Student: The target is a multidrug transporter from Pseudomonadota: MSRVAPLNAADHGTLHFDRNAAGATRQIVQLGLSEIAFAAADMPLCLAKDANTGRFDLVALLGLIEPTNLFSFGGHFQATYVPRAALLTGFRLDPNGVAGLAVDAADPTIGANGEALFVDGRPAPLLDQLHQALEQVLADIAAARTLIALYATKRLIRLLTLSVRKADGGDHDIAGLYTIDAAALRSLPDNEILALHRADALAPSTILSASLAQIERLRQLHNARFEAAISSYTIG

The starting nanobody is: EVQLVESGGGLVQPGRSLTLSCAASGFTFLLAEMGWYRQAPGKQRELVAAINESRKKYADSVKGRFTISRDNAKNSIYLQMNSLRPEDTALYYCAAQDDFVDDTYWGQGTQVTVSS

This is the structural model for those sequences.
């Protein structure tokens, strides 16, 4: 149960921030625009939709069927890039808390290990860094939404059908995901392709499509950790 | 704009069941942590159950009787309430937690009344 409360020395003075536990229970996290190329080096990037408004958000898959982060093992986040939303799961912006923060004391990143939030009863410099990181991630997410809205306007987004089969015979569908329609992108008129290029929107679209190859990496990470292996998957 | 719309409340006899529904919009449902809260007359609002992706949590008073679930295709969460007791009488609220700001979004609530 999430226990987000305004950060204060009396209740939270002994808590520490463990960066290695980033997103340990998260199967999916939101990404900002600046993160696309870095995250695609390790993880599949997808779009997730609000069905009622039609708005999309950029997301990274950290797991497949278990409600866990497959990159979180050996006491570390085992990737070249750690999504900021995964790192910051223990914190919220809250003007009523110390450094403008609230903390979730039940979050895996919050506990006895790592960097202290308070030193001798005083706010650690880390807190200002966390505040700035939260503001930066919000701005970067807004920028990602602007990019994705351009793709939606040009009808470049399609449903992603992802199904996995476990060796024990179970099939599991991972619903609610979307991706770039590569055929639609290839079929755009010349003037529309040039417009995407000049808006710096062409390269991110191809990175999103190519990132789906990282689903195999997630399968391999799953199979290294869990006895019930994923034997195959279908990407539609 | 975030909207949470509860339904399924009503008057039931003790020992019976109800299912509450909450339809969500205005945010990416797949990313959300959501839950059910209740407030009885003259009491503080209390958490009943919470869900993200597939992880579930329950208040001790409802464990074994209530089940939270989510349907990503319908952008909805549900609360199955079995073996209802008079002390379960309350206004039940759907809630969603923001990932980056200390803010909770609330529905308007649906009344559950358990009486003979």
């Amino acid at each position: 149960m999430s226990r987000v409360a305004p950060l204060n020395a009396a209740d939270h003075g002994t808590l520490h921030f463990d960066r290695n536990a980033a997103g340990a229970t998260r199967q999916i996290v939101q990404l900002g625009l600046s993160e696309i190329a870095f995250a695609a080096a390790d993880m599949p990037l997808c779009l997730a939709k609000d069905a009622n408004t039609g708005r999309f958000d950029l997301v990274a898959l950290l797991g497949l069927i278990e409600p866990t982060n497959l990159f979180s093992f050996g006491g570390h986040f085992q990737a070249t890039y750690v999504p900021r939303a995964a790192l910051l799961t223990g914190f919220r912006l809250d003007p009523n808390g110390v450094a403008g923060l609230a903390v979730d004391a039940a979050d895996p990143t919050i506990g006895a290990n790592g960097e202290a939030l308070f030193v001798d009863g005083r706010p650690a410099p880390l807190l200002d860094q966390l505040h700035q990181a939260l503001e930066q991630v919000l701005a970067d997410i807004a920028a990602a939404r602007t990019l994705i809205a351009l793709y939606a306007t040009k009808r470049l987004i399609r449903l992603l059908t992802l199904s996995v089969r476990k060796a024990d015979g179970g099939d599991h569908d991972i619903a609610g995901l979307y991706t770039i329609d590569a055929a639609a992108l290839r079929s755009l008129p010349d003037n529309e392709i040039l417009a995407l290029h000049r808006a710096d929107a062409l390269a991110p679209s191809t990175i999103l499509s190519a990132s789906l190859a990282q689903i195999e990496r997630l399968r391999q990470l799953h199979n290294a950790r869990f006895e019930a292996a994923i034997s195959s998957y279908t990407i539609g | 704009e975030v909207q949470l719309v509860e339904s399924g409340g009503g008057l039931v006899q003790p020992g019976r069941s109800l299912t509450l529904s909450c339809a969500a919009s205005g945010f990416t449902f797949l990313l959300a942590e959501m839950g059910w809260y209740r407030q009885a007359p003259g009491k503080q609002r209390e958490l009943v159950a919470a869900i993200n992706e597939s992880r579930k949590k329950y208040a001790d008073s409802v464990k074994g009787r209530f089940t939270i679930s989510r349907d990503n295709a319908k952008n909805s969460i549900y609360l199955q309430m079995n073996s209802l007791r008079p002390e379960d009488t309350a206004l039940y609220y759907c809630a969603a937690q923001d990932d980056f700001v200390d803010d909770t979004y609330w529905g308007q609530g649906t009344q559950v009344t358990v009486s003979s």

Tutor: All the structures and binding effects we discuss are computed predictions, not measurements.

Student: The first design changes binder tyrosine 58 to methionine, numbering each chain sequentially. Tyr58, in CDR2, has no lasting contact with the target. Is predicted binding tighter or looser?

Tutor: Neither; it is about the same. Met58 makes no lasting contact either, which probably explains why. The starting design stays.

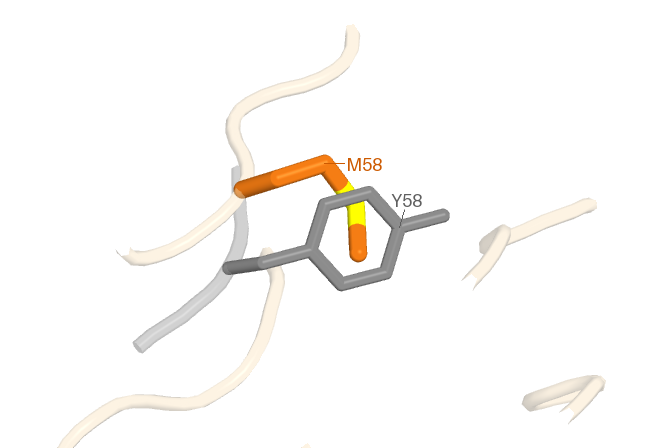
Tyrosine 58 to methionine, with the old side chain gray and the new one orange; target residues, blue in close-ups, are too distant to appear here. Here and below, any dashes link polar atoms that lie close in one sampled model; the text goes by what most predictions agree on, which may be fewer bonds.

Student: Next come threonine 28 to tryptophan, lysine 57 to tyrosine, phenylalanine 100 to glutamine and valine 101 to glutamine. Thr28 in CDR1 touches target Ala48 and hydrogen-bonds to Asp57, while Lys57 in CDR2 meets target Met1. In CDR3, Phe100 nestles among target Ala85, Leu134, Val137, Leu138 and Ile141 and pairs backbones with Leu93; Val101 only grazes the target. True or false: the model favors this design.

Tutor: False; predicted binding is far worse, with no reliable pose, so the changes are dropped. Putting polar glutamine into a hydrophobic patch is a plausible cause, though the other changes may contribute.

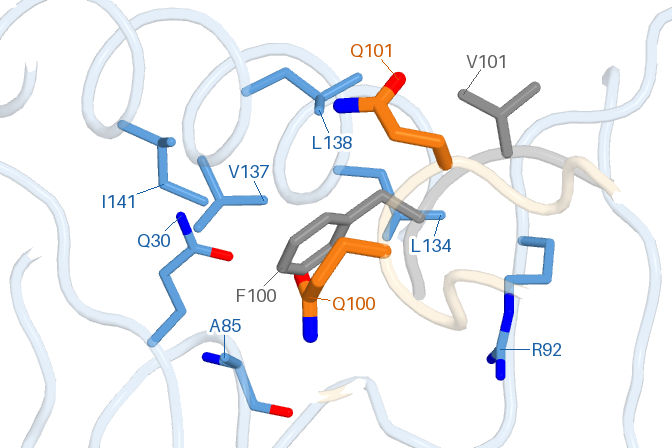
Phenylalanine 100 and valine 101 to glutamine, overlaid on the earlier pose near target Leu134, Val137, Leu138 and Ile141.

Student: What about phenylalanine 27 to tyrosine, leucine 31 to isoleucine, serine 54 to arginine and valine 101 to isoleucine? In CDR1, Phe27's backbone hydrogen-bonds to target Asp50, and Leu31 rests against target Val29, Gln30 and Val59. Ser54 brushes target Pro67, and Val101 brushes target Arg92, Leu93 and Leu138. Is predicted binding better?

Tutor: No, far worse, and the model cannot place the binder with confidence. Even conservative changes alter side-chain shape, and arginine adds bulk and charge, but no single culprit can be identified.

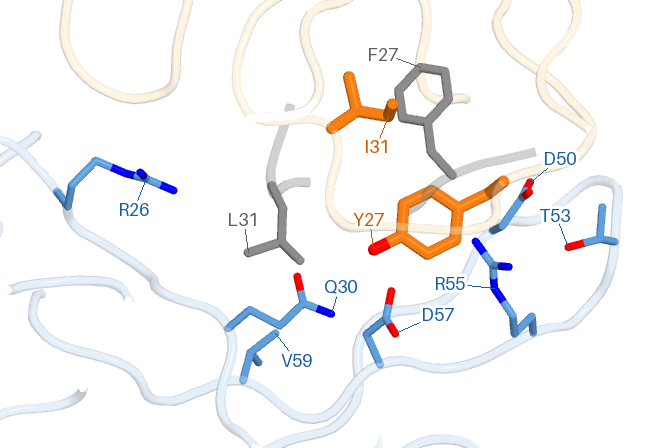
Leucine 31 to isoleucine and phenylalanine 27 to tyrosine, overlaid on the earlier pose near target Gln30, Asp50 and Val59.

Student: Take leucine 31 to aspartate alone, at that same contact with target Val29, Gln30 and Val59. Does it favor binding or disfavor it?

Tutor: It strongly disfavors predicted binding, and no dependable pose emerges. Aspartate probably gives up hydrophobic packing while forcing a charge against nonpolar side chains, where shedding its water is costly. Leu31 stays.

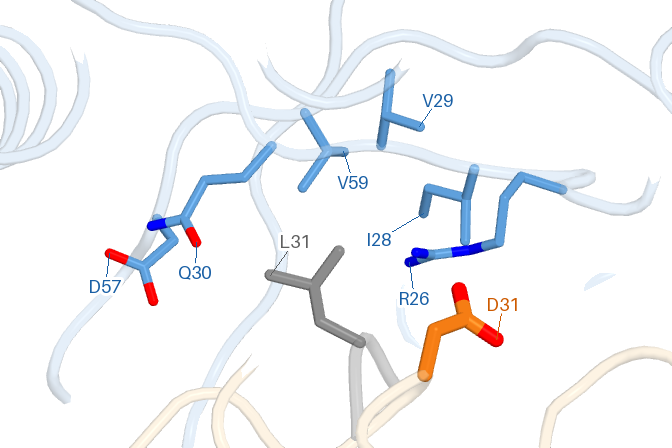
Leucine 31 to aspartate, overlaid on the earlier pose near target Val29, Gln30, Asp57 and Val59.

Student: Now arginine 55 to threonine, aspartate 99 to tyrosine, phenylalanine 100 to isoleucine and aspartate 102 to lysine. Binder Arg55 grazes target Thr25, Asp99's backbone bonds to target Arg92, and Phe100 covers the hydrophobic patch. Asp102 touches target Val4, Asp94 and Ala102 and pairs backbones with Leu93. Is binding lost?

Tutor: Yes, predicted binding declines. The backbone bonds survive, Tyr99 adds a hydrogen bond to target Gln30, and Lys102 also reaches target Ala5 and Arg92. However, Thr55 has no stable contact, and Ile100 packs against only target Leu134 and Leu138. Poorer coverage of the patch may outweigh the additions.

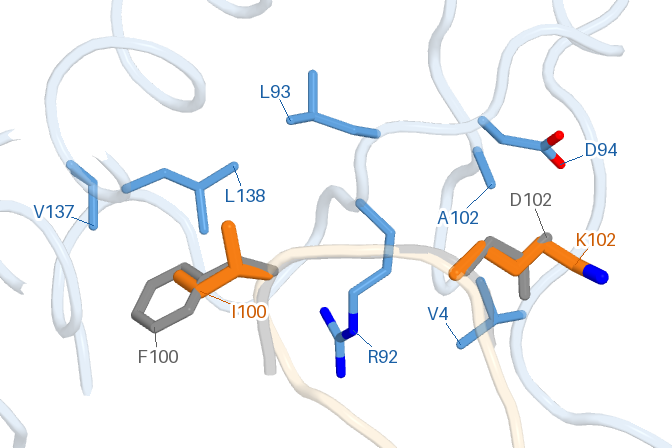
Aspartate 102 to lysine and phenylalanine 100 to isoleucine, with target Val4, Arg92, Asp94 and Leu138.

Student: Glu53 in CDR2 forms a salt bridge with target Arg26 and lies against Gln27 and Ile28, hydrogen-bonding to both backbones. How does glutamate 53 to serine compare in predicted affinity with the best design so far?

Tutor: It outperforms it, so Ser53 is carried forward. Serine keeps only the packing and hydrogen bond with target Gln27, so these contacts do not explain the gain.

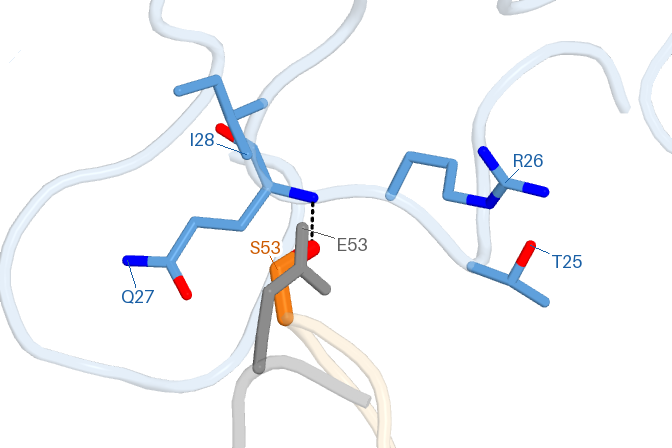
Glutamate 53 to serine, with target Thr25, Arg26, Gln27 and Ile28.

Student: Onto that go phenylalanine 27 to methionine, leucine 30 to phenylalanine, leucine 31 to histidine and arginine 55 to lysine. Phe27's backbone bonds to target Asp50, and Leu30 touches target Ile28, Ala48 and Gly176. Leu31 now meets target Ile28 besides its earlier partners, and binder Arg55 lies on target Thr25. Is modelled binding tighter or looser?

Tutor: Far looser, with no trustworthy pose. Rigid rings may fit poorly where the two leucines sit, although neither change is isolated. None of the four is kept.

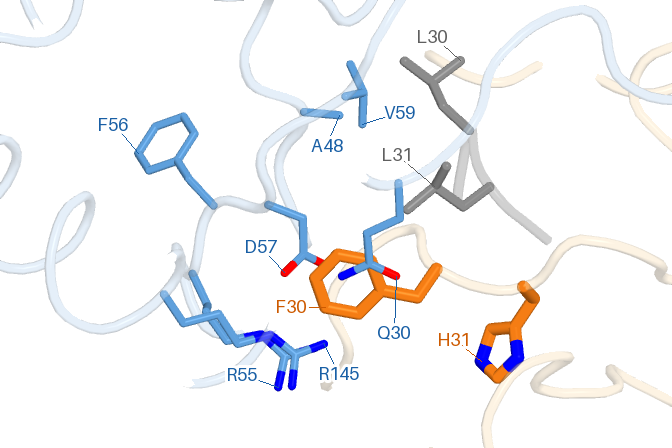
Leucine 30 to phenylalanine and leucine 31 to histidine, overlaid on the earlier pose near target Gln30, Ala48 and Val59.

Student: Consider threonine 28 to aspartate, leucine 31 to threonine, arginine 55 to glutamate and aspartate 99 to glutamate. Thr28 hydrogen-bonds to target Asp57, binder Leu31 and Arg55 sit as before, and Asp99 now has a salt bridge to target Arg26. True or false: these changes favor binding.

Tutor: False; they are predicted to weaken it. Asp28 puts a negative charge beside target Asp57, Thr31 misses target Val59, Glu55 only skims target Thr25, and Glu99 lacks the salt bridge. Repulsion and lost contacts probably outweigh new ones elsewhere, with target Ala51 and Asn52.

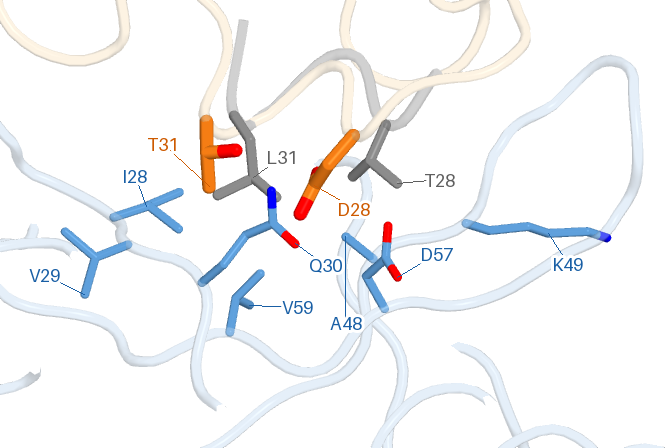
Leucine 31 to threonine and threonine 28 to aspartate, with target Val29, Gln30, Asp57 and Val59.

Student: Binder Asp102 touches target Val4 and Ala102, and sits against the like-charged Asp94. Does the nanobody bind better with aspartate 102 to alanine?

Tutor: No, predicted binding is about the same, and the change is not adopted here. The alanine rests on target Arg92 and Asp94 and keeps the backbone bond to Leu93. That bond may matter more than the side chain.

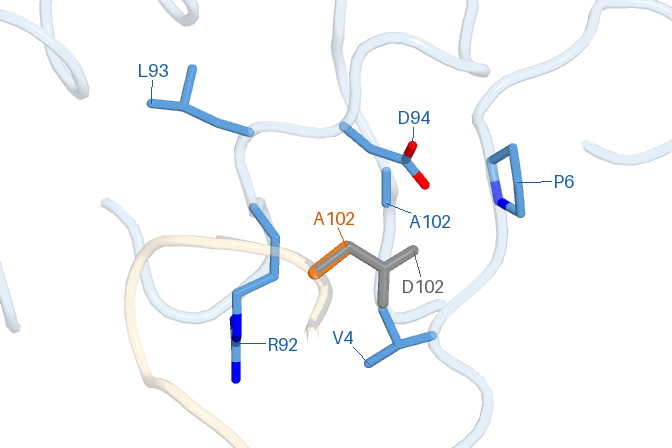
Aspartate 102 to alanine, with target Val4, Arg92, Leu93 and Asp94.

Student: Binder Arg55 lies on target Thr25, near the positive charge of target Arg3. Does arginine 55 to glutamate favor binding or disfavor it?

Tutor: Neither, the prediction suggests, so arginine stays. Glu55 still lies on target Thr25, and charge seems to count for little at this position.

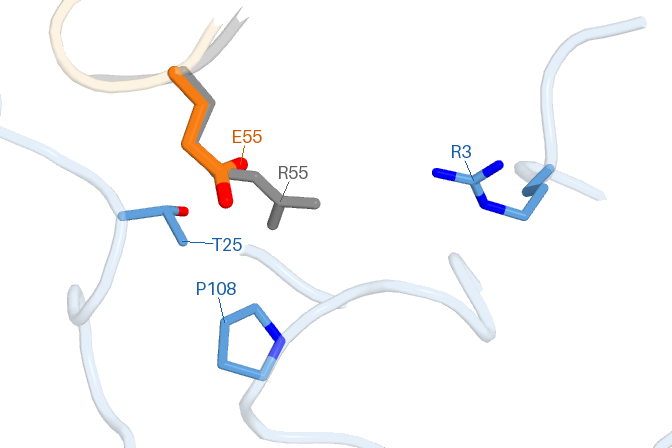
Arginine 55 to glutamate, with target Arg3, Thr25 and Pro108.

Student: Glu33 in CDR1 forms salt bridges with target Arg3, Arg26 and Arg92. Is binding lost with glutamate 33 to tryptophan?

Tutor: Yes, predicted binding falls sharply, and the pose becomes uncertain. A bulky, neutral ring cannot balance those arginines' charge and may also crowd them. Glu33 stays.

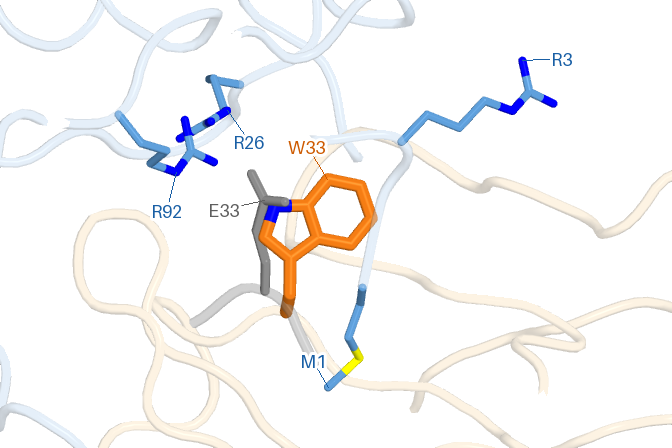
Glutamate 33 to tryptophan, with target Met1, Arg3, Arg26 and Arg92.

Student: Next are phenylalanine 27 to histidine, leucine 31 to tyrosine, serine 54 to leucine and phenylalanine 100 to leucine. Phe27's backbone bonds to target Asp50, Leu31 and Phe100 occupy their hydrophobic sites, and Ser54 now hydrogen-bonds to the backbones of target Thr25 and Gln27. How does computed affinity compare with the best design so far?

Tutor: It falls far short, without a convincing pose. Reshaping both hydrophobic contacts while removing serine's hydroxyl could be responsible, but the effects cannot be separated.

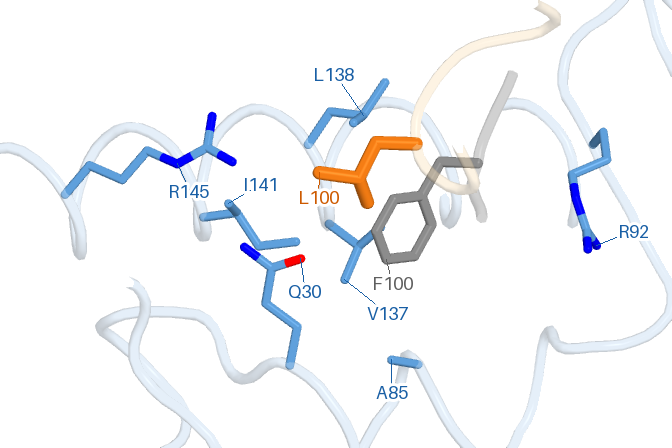
Phenylalanine 100 to leucine, overlaid on the earlier pose near target Ala85, Val137, Leu138 and Ile141.

Student: Now asparagine 52 to phenylalanine, serine 53 back to glutamate, lysine 56 to threonine and aspartate 102 to alanine. In CDR2, Asn52 grazes target Thr25 and Arg26, Ser53 bonds to target Gln27, and Lys56 has no regular partner. Asp102 still adjoins target Asp94. Is predicted binding tighter or looser?

Tutor: Tighter, and all four changes are carried forward. Phe52 lies against target Met1 and Arg26, Glu53 regains its salt bridge, and Thr56 brushes target Met1. Binder Ala102 meets target Arg92 and Asp94. Elsewhere, Glu33 picks up target Met1 and Ser2, while Ser54 loses its bonds to the target backbone. The ring's added packing could explain the gain, but this design alone cannot assign credit.

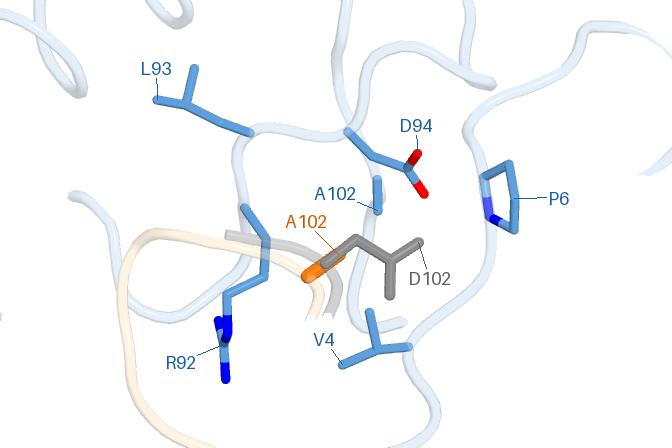
Aspartate 102 to alanine, with target Val4, Pro6, Arg92, Leu93 and Asp94.

Student: Binder Thr28 touches target Ala48 and Asp57, hydrogen-bonding to the latter. True or false: threonine 28 to methionine favors binding.

Tutor: False; binding is expected to weaken. Met28 touches the same residues but has no hydroxyl for the hydrogen bond, which is the likely cost. Phe100 also loses contact with target Gln30. Thr28 stays.

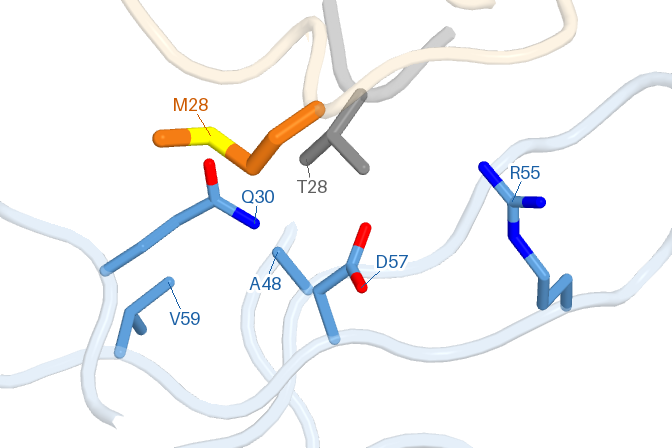
Threonine 28 to methionine, with target Gln30, Ala48 and Asp57.

Student: Binder Phe52 lies against target Met1 and Arg26. Is binding better with phenylalanine 52 back to asparagine?

Tutor: No, it is predicted to be far worse. The asparagine holds no lasting contact, and binder Lys57 loses target Met1, Gln97 its bond to target Ser2, and Asp99 its salt bridge to target Arg92. This isolates Phe52 as important in this design, probably both for its own packing and for steadying nearby contacts.

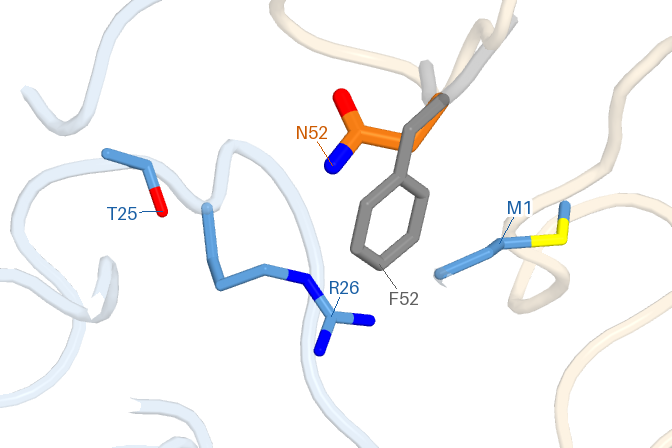
Phenylalanine 52 to asparagine, with target Met1, Thr25 and Arg26.

Student: Take glutamate 53 to glutamine, arginine 55 to leucine, aspartate 99 to proline and phenylalanine 100 to tyrosine. Glu53 pairs with target Arg26, and Asp99 with target Arg26 and Arg92. Binder Arg55 touches target Thr25 and Pro67, and Phe100 covers its patch. Does this favor binding or disfavor it?

Tutor: Neither, according to the model, so nothing is adopted. Gln53 keeps the bonds to the target backbone, Leu55 touches target Pro67, and Pro99's backbone bonds to target Arg92. Tyr100 meets target Leu138 and Ile141 and hydrogen-bonds to Gln30. The lost salt bridges may be dispensable, or offset by the new bonds.

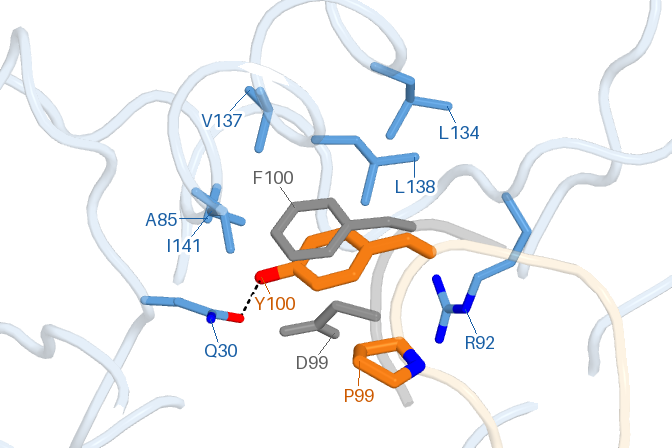
Phenylalanine 100 to tyrosine and aspartate 99 to proline, with target Gln30, Arg92, Leu138 and Ile141.

Student: Which design is best overall?

Tutor: The one that differs from the start by Phe52, Thr56 and Ala102, with Glu53 restored. Its predicted binding is far better than the start's, and its interface is confidently modelled. Its sequence is: EVQLVESGGGLVQPGRSLTLSCAASGFTFLLAEMGWYRQAPGKQRELVAAIFESRTKYADSVKGRFTISRDNAKNSIYLQMNSLRPEDTALYYCAAQDDFVADTYWGQGTQVTVSS

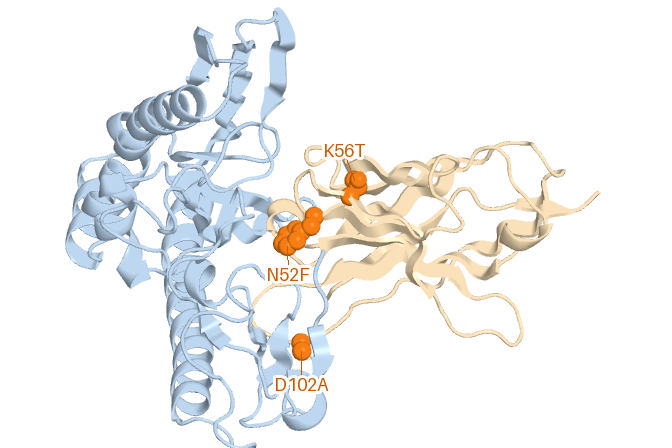
The whole final complex, with the target pale blue, the binder pale orange and side chains that differ from the start as orange spheres.

Student: What does this target want from a binder?

Tutor: The predictions favor hydrophobic anchors: Phe52 against target Met1 and Arg26, Leu31 against target Val29 and Val59, and probably an aromatic ring at binder position 100 on the helical patch around target Leu138, though that position never changes alone. They also favor a small hydrogen-bonding side chain at position 28, facing target Asp57, and glutamate at 33, near the start of the target chain. Backbone bonds from CDR3 to target Arg92 and Leu93 complete the main contacts.

Binder positions 53, 55, 58 and 102 appear more tolerant. The predictions argue against aspartate at 31, tryptophan at 33, methionine at 28 and giving up the ring at 52. They also caution against judging by salt bridges alone, since a design can lose some without any expected loss of binding.